The target is a formyl transferase C-terminal domain-containing protein from Bacteroidota, possibly a single domain of it.

Target sequence: MELIQKNEAQPRKQLKTKALKEAPKLTSENTQIDWSLPIDRIDLFIRGLSPFPSAWTLLINSGEEMKVKIFDCAVENADHTEAIGSLFRSKKELKVAVQGGYLYIKVMQLPAKRKMEIAALLNGYEFDTDAKFV

Starting binder, a 119-residue nanobody numbered sequentially along its chain: QVQLVESGGGLVQPGGSLRLSCAASGFTLSGYLAYWVRQAPGKGPEWLSHMLVQLGNTKYTDSVKGRFTISRDNAKNTLYLQMNSLKPDDTAVYYCVALSLTNQGDLYWGQGTQVTVSS

Predicted starting complex, target first:
Amino acid sequence: MELIQKNEAQPRKQLKTKALKEAPKLTSENTQIDWSLPIDRIDLFIRGLSPFPSAWTLLINSGEEMKVKIFDCAVENADHTEAIGSLFRSKKELKVAVQGGYLYIKVMQLPAKRKMEIAALLNGYEFDTDAKFV
Amino acid sequence: QVQLVESGGGLVQPGGSLRLSCAASGFTLSGYLAYWVRQAPGKGPEWLSHMLVQLGNTKYTDSVKGRFTISRDNAKNTLYLQMNSLKPDDTAVYYCVALSLTNQGDLYWGQGTQVTVSS
Repeated sequence: MELIQKNEAQPRKQLKTKALKEAPKLTSENTQIDWSLPIDRIDLFIRGLSPFPSAWTLLINSGEEMKVKIFDCAVENADHTEAIGSLFRSKKELKVAVQGGYLYIKVMQLPAKRKMEIAALLNGYEFDTDAKFV
Repeated sequence: QVQLVESGGGLVQPGGSLRLSCAASGFTLSGYLAYWVRQAPGKGPEWLSHMLVQLGNTKYTDSVKGRFTISRDNAKNTLYLQMNSLKPDDTAVYYCVALSLTNQGDLYWGQGTQVTVSS
């Protein structure tokens, strides 16, 4: 269960230099996941862009870089010292270390593949021990 | 000054309907991901529905799917939640939340509106 702090985005967050006259257009740049943000922001970003246009990230695995889309995730709040973006897998689960814990990837899509539940994806795709999102 | 202000809450009988409004000022909702969240006394927040406001596409949690509808009016810079077939378990404070697409750290919460479903 995620605890949401009501005062995080209240009027006292002074971003007054951002006088937005008109909404920015939807672009590939503004749908890329920023893994440096707190876990609650990343979770909301992924959820809010699902299923279309989807949030995306770069996957570095076995020396290869590819663009993947993430459609669903779950939050585990935890203290850790893992490098942000590092991937950890078990038989049926994949999670990424982020600020404030781990995000479990539930549904994602590899290039030229259909979107898949993570357990099914892990049957056919191997993540190296150094695999990471960027 | 950036604000989200919810309205339309109140007391309603089981089976009844309410329409919540969330008026945004100081920014344009169409550049944001918008959410409805509720929190019942003594419980954690429950994220009910969201919309990519520019495109109007939506998603719902199972507990409200088929009963609640998120919508928007871009000309009024306002998000809505139509709540039908209300149950006592829907009693909560309801918040709208907006997350910026271009500054992913910018998250705004409304002050909330109380919905009470009781005989």

The site on the target combines a helical face, including R41, L44, F45, R47, G48 and L49, with loops around A23 to L26, Q32 to L37 and S50 to P53. All structures here are model-generated, and all binding effects are predicted from them rather than measured. Each round mutates the binder, starting from the best design so far, called the template.

## Round 1: S30D+L33V

In CDR1, S30 grazes target A23, while L33 rests on target F45, G48 and L49. Grafting S30D+L33V onto the template loosens its predicted grip. V33 reaches only target G48, the pose shifts, and binder Q104 loses its hydrogen bonds to the backbone of target Q32 and D34. Valine may be too short for this hydrophobic patch, although S30D could contribute.

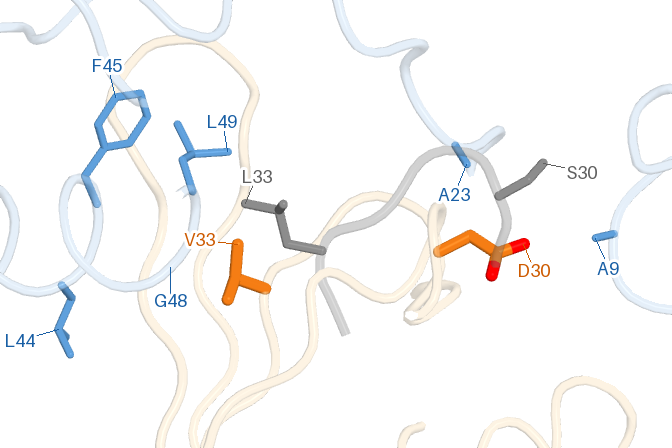
L33V+S30D near target A23, F45, G48 and L49, with old side chains gray, new ones orange and target residues blue. Throughout, dashed lines are the polar contacts of just the one model drawn; the description keeps to bonds found in a majority of the models.

## Round 2: S30I+L52N+Q54A

S30 lies at the edge of target A23. In CDR2, L52 contacts target L26, L49 and P53, and Q54 hydrogen-bonds to the backbone of target L26. With S30I+L52N+Q54A introduced, predicted affinity falls sharply. No reliable pose emerges. A polar asparagine among hydrophobic residues is a plausible cause, but this round cannot separate the mutations.

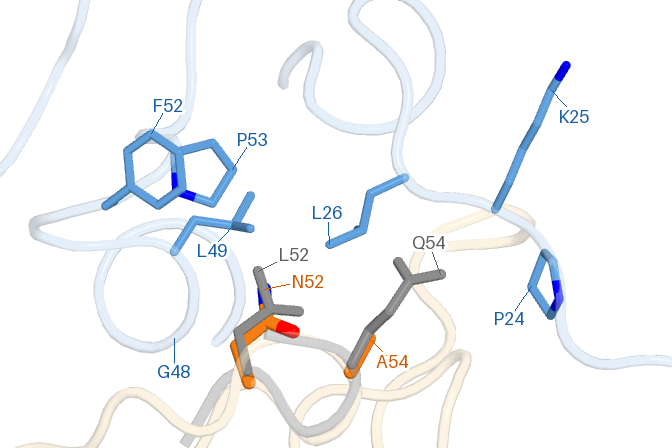
L52N+Q54A near target L26, L49 and P53.

## Round 3: L33I+Y108D

L33 covers target F45, G48 and L49, while Y108 in CDR3 has no lasting contact. With L33I+Y108D, the binder's modelled hold loosens. I33 keeps target G48 and L49 but misses F45, and D108 gains no partner. Isoleucine, like valine, branches close to the backbone and may fit less well than leucine, though the added charge could also matter.

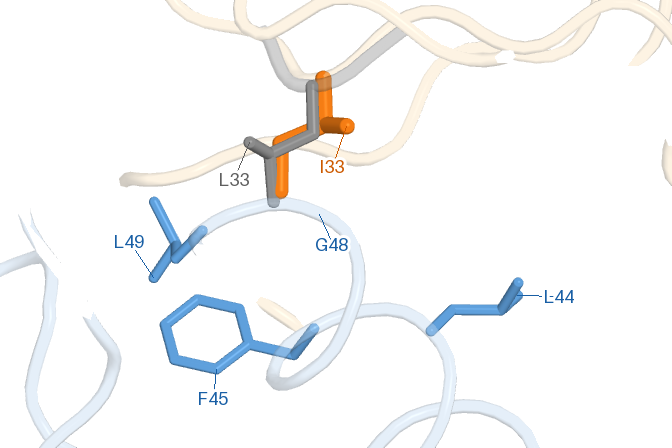
L33I beside target F45, G48 and L49.

## Round 4: G31S+Y35M

G31 brushes target A23 and P24. Y35 lies against target L44 and G48 and hydrogen-bonds to the L44 backbone. For the G31S+Y35M variant, binding is predicted to deteriorate. The pose shifts, and S31 bonds to the backbone of target A23, but M35 retains only packing against target L44. The new CDR1 contacts probably fail to repay the loss of tyrosine's ring and hydroxyl.

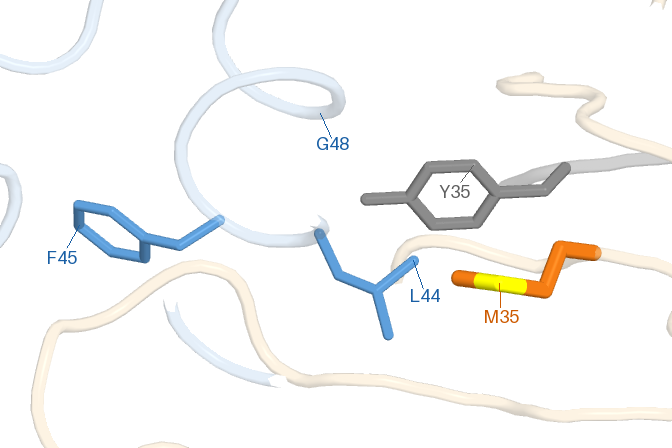
Y35M beside target L44, F45 and G48.

## Round 5: Y35R+G105E

Y35 engages target L44 and G48, and G105 in CDR3 skims target L37 and R41. What Y35R+G105E does to predicted binding is reduce it greatly. The complex cannot be placed with confidence. Burying arginine's charge against the helix may be costly, but the glutamate's role is unresolved.

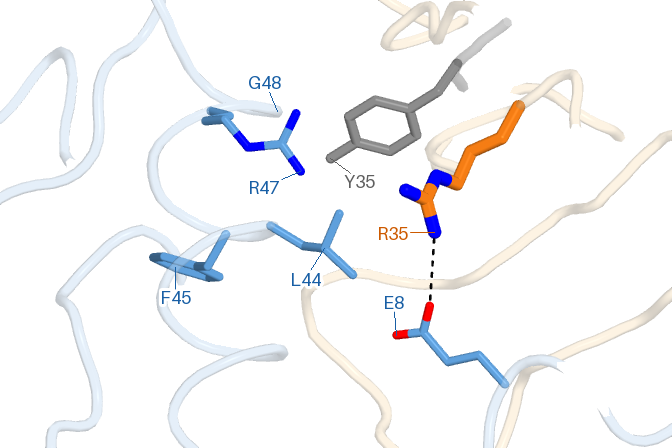
Y35R near target L44, R47 and G48.

## Round 6: Q54M+N103S

Q54 bonds to the backbone of target L26, while N103 has no regular partner. Comment on Q54M+N103S: seems not to matter for predicted binding. M54 lies along target P24, K25 and L26, so nonpolar contact may offset the lost hydrogen bond. S103 stays unengaged, and neither mutation is kept.

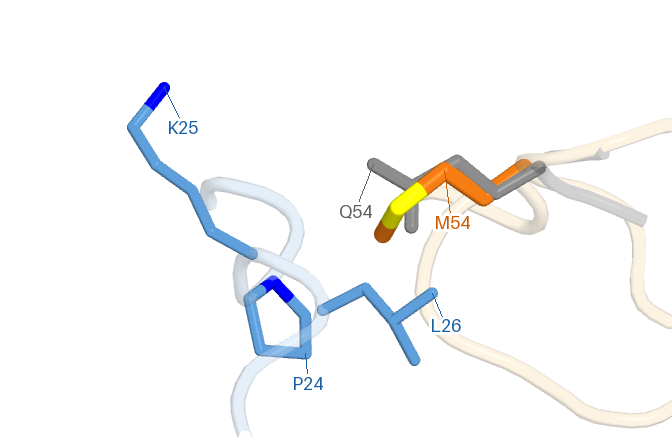
Q54M beside target P24, K25 and L26.

## Round 7: L33F+Y35W+D106S

L33 and Y35 together cover target L44, F45, G48 and L49, while D106 makes no consistent contact. Grafting L33F+Y35W+D106S onto the template greatly loosens its predicted grip. There is no dependable pose to inspect. Target G48, lacking a side chain, allows a close approach, which the bulkier aromatics may obstruct.

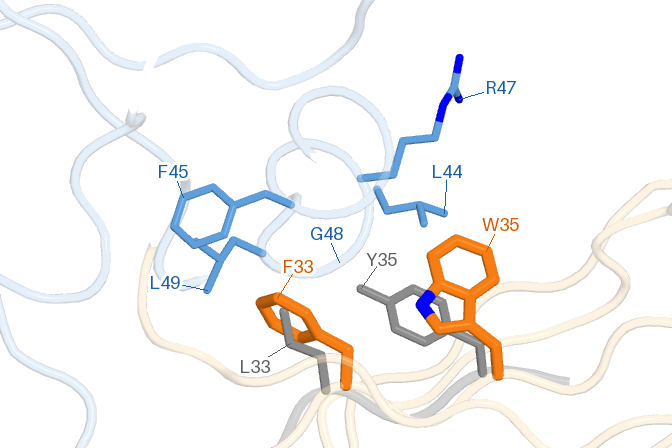
L33F+Y35W near target L44, F45, G48 and L49.

## Round 8: S30I+Q54A

S30 grazes target A23, and Q54 bonds to the backbone of target L26. With S30I+Q54A introduced, computed affinity holds about steady. I30 meets target A23, A54 disengages, and binder L33 and Q104 lose some contacts. The template stays unchanged. Round 2 differs only by L52N, which implicates that mutation in the earlier drop.

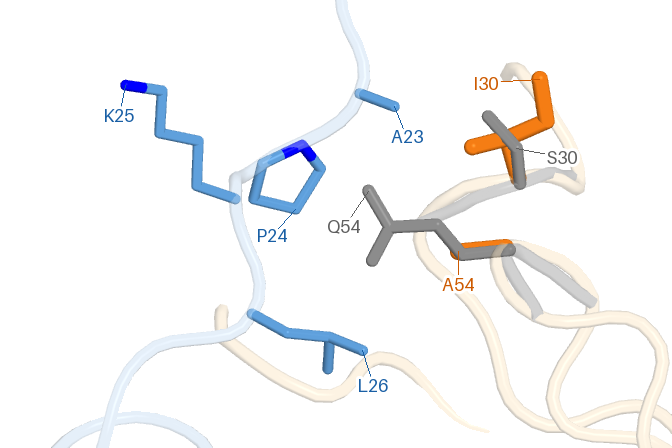
Q54A+S30I near target A23 to L26.

## Round 9: Y32I+L33M+L99A

Y32 has no stable contact, L33 meets target F45, G48 and L49, and L99 in CDR3 sits on target L44 and F45. With Y32I+L33M+L99A, the modelled hold loosens greatly. The pose is uncertain. Changing both leucines may strip the cover from target F45, though no single mutation can be blamed.

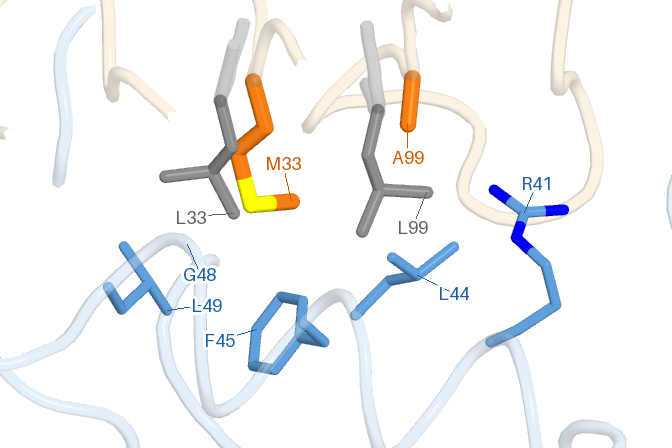
L33M+L99A near target L44, F45 and L49.

## Round 10: T28N+S30I

T28 skims target L20 to A23, and S30 only just reaches target A23. For the T28N+S30I variant, binding is predicted to improve, and it becomes the template. N28 settles against target A23, while I30 has no lasting contact. CDR1 may sit better against this loop, but so small a contact change does not fully explain the gain.

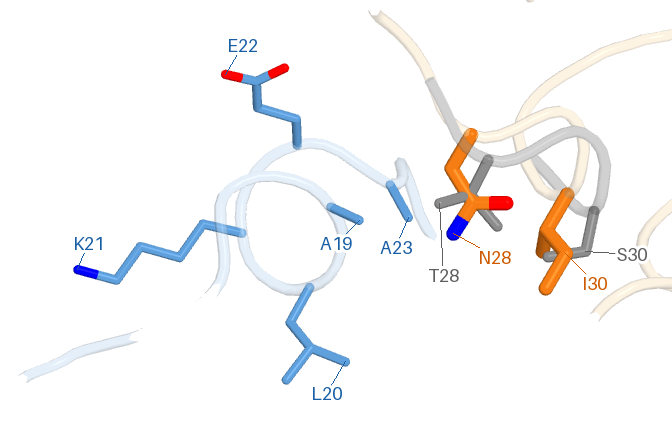
T28N+S30I beside target A19 to A23.

## Round 11: N28T+L52N

In the new template, N28 touches target A23 and L52 touches target L26 and P53. What N28T+L52N does to predicted binding is reduce it sharply. T28 loses its contact, and N52 only brushes its neighbours on the target. Together with rounds 2 and 8, this suggests that asparagine cannot replace leucine's hydrophobic packing at binder position 52.

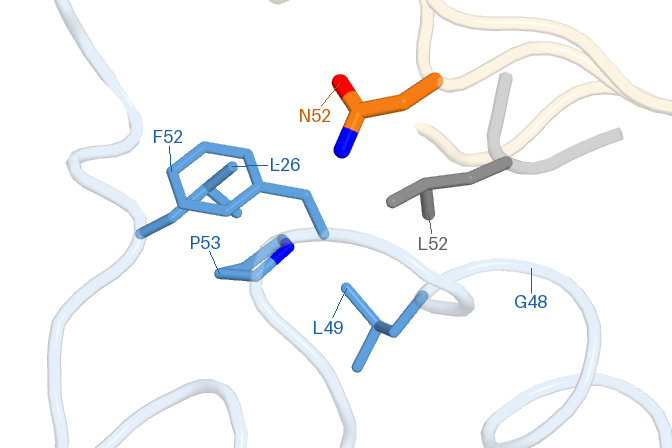
L52N near target L26, L49 and P53.

## Round 12: G31F+T102S

G31 grazes target P24, and T102 now rests on target N30. Comment on G31F+T102S: seems to hurt predicted binding badly. F31 lies against target P24, S102 loses contact, and the pose shifts. A large ring in place of glycine may displace CDR1, although losing threonine's methyl group could also count.

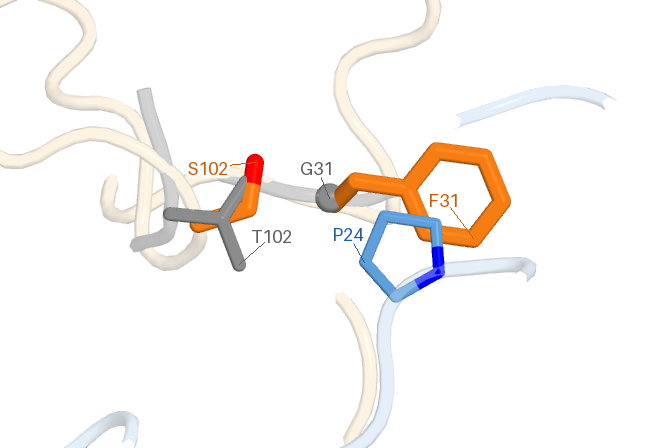
G31F+T102S with target P24, the old binder overlaid on the new pose.

## Round 13: N28T+N57T

N28 contacts target A23, and N57 in CDR2 hydrogen-bonds to the backbone of target F52. Grafting N28T+N57T onto the template leaves its predicted grip about unchanged, and the pair is not kept. T57, also small and polar, preserves the bond. T28 again loses target A23, suggesting that this contact is dispensable and that L52N drives the loss in round 11.

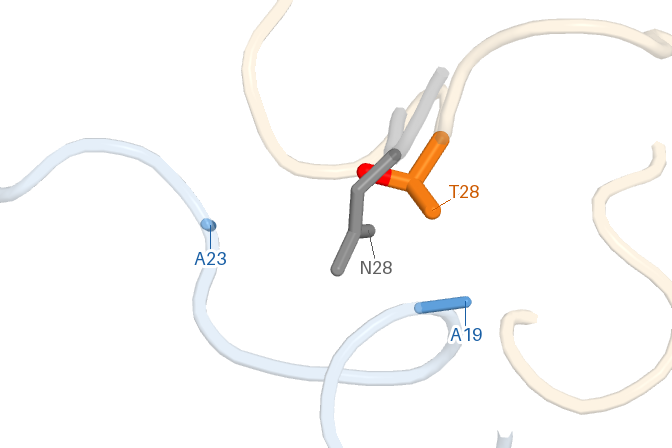
N28T near target A19 and A23.

## Round 14: N57F+L101I+G105R

N57 bonds to the backbone of target F52, L101 touches target L49, and the G105 backbone bonds to target R41. With N57F+L101I+G105R introduced, predicted affinity rises, and all three enter the template. In a shifted pose, F57 meets target F52, which binder L55 releases, and I101 meets target L26. R105 keeps the backbone bond and adds packing against target L37, perhaps through its aliphatic stem. Better hydrophobic coverage around the helix is a likely reason, though no mutation is isolated.

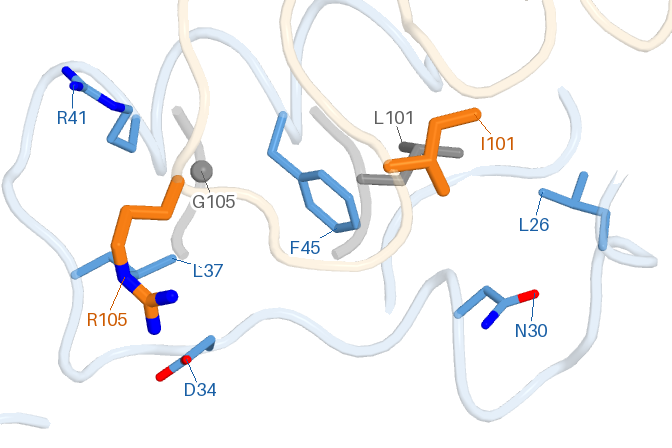
L101I+G105R near target L26, L37 and R41, the old binder overlaid on the new pose.

## Round 15: K59Q+L107D

K59 in CDR2 leans on target P51, and L107 in CDR3 spans target R41 and L44. With K59Q+L107D, the modelled hold loosens greatly. Q59 keeps its contact, while D107 forms a salt bridge with target R41 but leaves L44. The pose shifts, and binder H50 loses its bond to the backbone of target S50. The ion pair probably cannot repay the lost packing and the cost of desolvating aspartate.

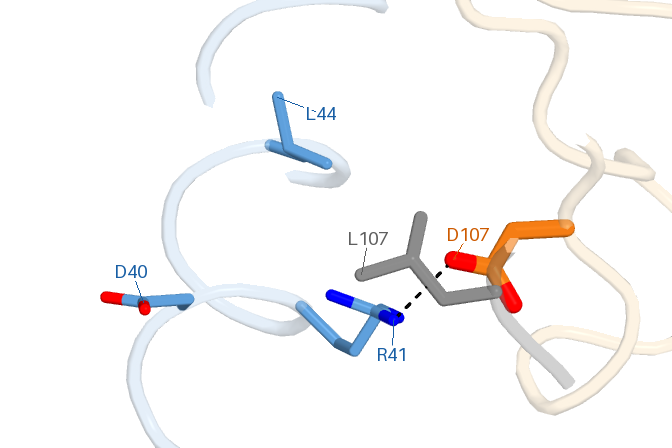
L107D beside target D40, R41 and L44.

## Round 16: L52Y+G56K+L107T

L52 contacts target L49 and P53, G56 has no regular partner, and L107 covers target R41 and L44. For the L52Y+G56K+L107T variant, binding is expected to deteriorate. Y52 instead meets target P24 and L26, bonding to the P24 backbone, and K56 stays unengaged. In the shifted pose, T107 misses target L44 and binder L33 loses target F45 and L49. Loop contacts seem a poor trade for helix packing.

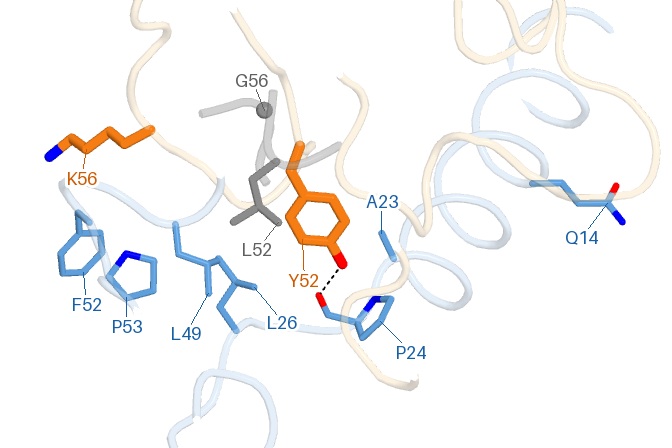
L52Y+G56K near target P24, L26, L49 and P53.

## Round 17: L52I+F57H+T58N

L52 rests on target L49 and P53 and F57 on target F52, while T58 has no lasting contact. What L52I+F57H+T58N does to predicted binding is essentially nothing, so the template stands. The pose shifts, I52 keeps only target L49, and H57 just grazes target F52. Retaining an aliphatic residue at binder position 52 may help, but the contacts do not explain why thinner packing is tolerated.

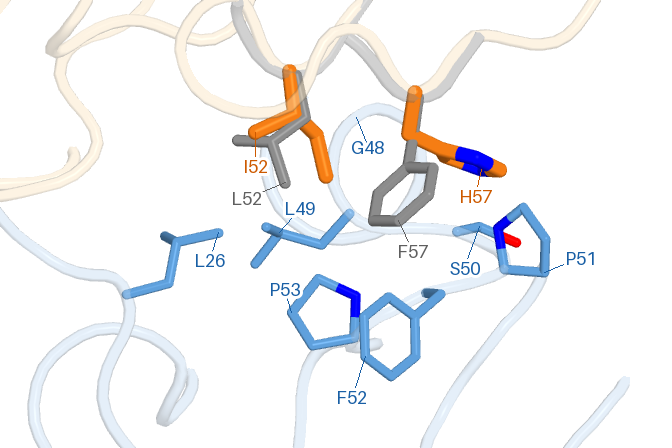
L52I+F57H near target L49, F52 and P53, the old binder overlaid on the new pose.

## Final design

The best design carries T28N+S30I+N57F+L101I+G105R from rounds 10 and 14. It is predicted to bind far better than the start, with a confidently modelled interface.

Final sequence: QVQLVESGGGLVQPGGSLRLSCAASGFNLIGYLAYWVRQAPGKGPEWLSHMLVQLGFTKYTDSVKGRFTISRDNAKNTLYLQMNSLKPDDTAVYYCVALSITNQRDLYWGQGTQVTVSS

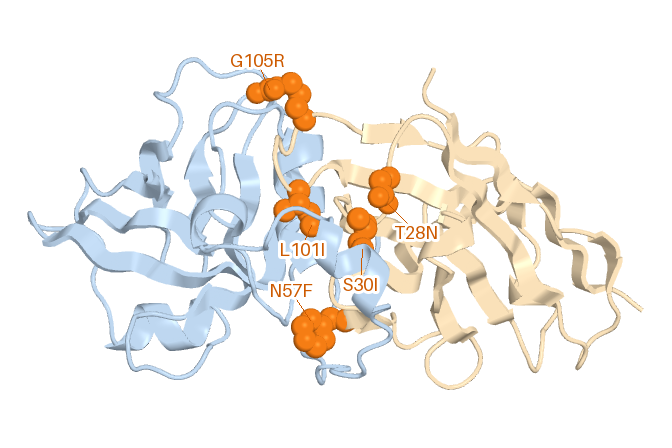
The final complex, with the target pale blue, the binder pale orange and side chains that differ from the start as orange spheres.

## What this target wants

The predictions favor close hydrophobic cover of the target helix at L44, F45, G48 and L49, supplied by binder leucines 33, 99 and 107 and an aliphatic residue at 52. Polar side chains anchor to the target backbone: binder Y35 to target L44, binder H50 to target R47 and S50, and binder Q104 to target Q32 and D34. Binder H50 and Q104 are never mutated, so their importance is inferred from contacts alone.

At the binder's rim, the predictions favor N28 with I30, and F57 with I101 and R105, each supported as a group. Positions 54 and 57 tolerate several kinds of side chain.

The clearest thing to avoid in the binder is asparagine at 52. Variants that replace L33 or Y35, shorten L99, make 107 polar or enlarge G31 also have weaker predicted binding, though always alongside other mutations. A new hydrogen bond or salt bridge does not appear to compensate for giving up packing on the helix.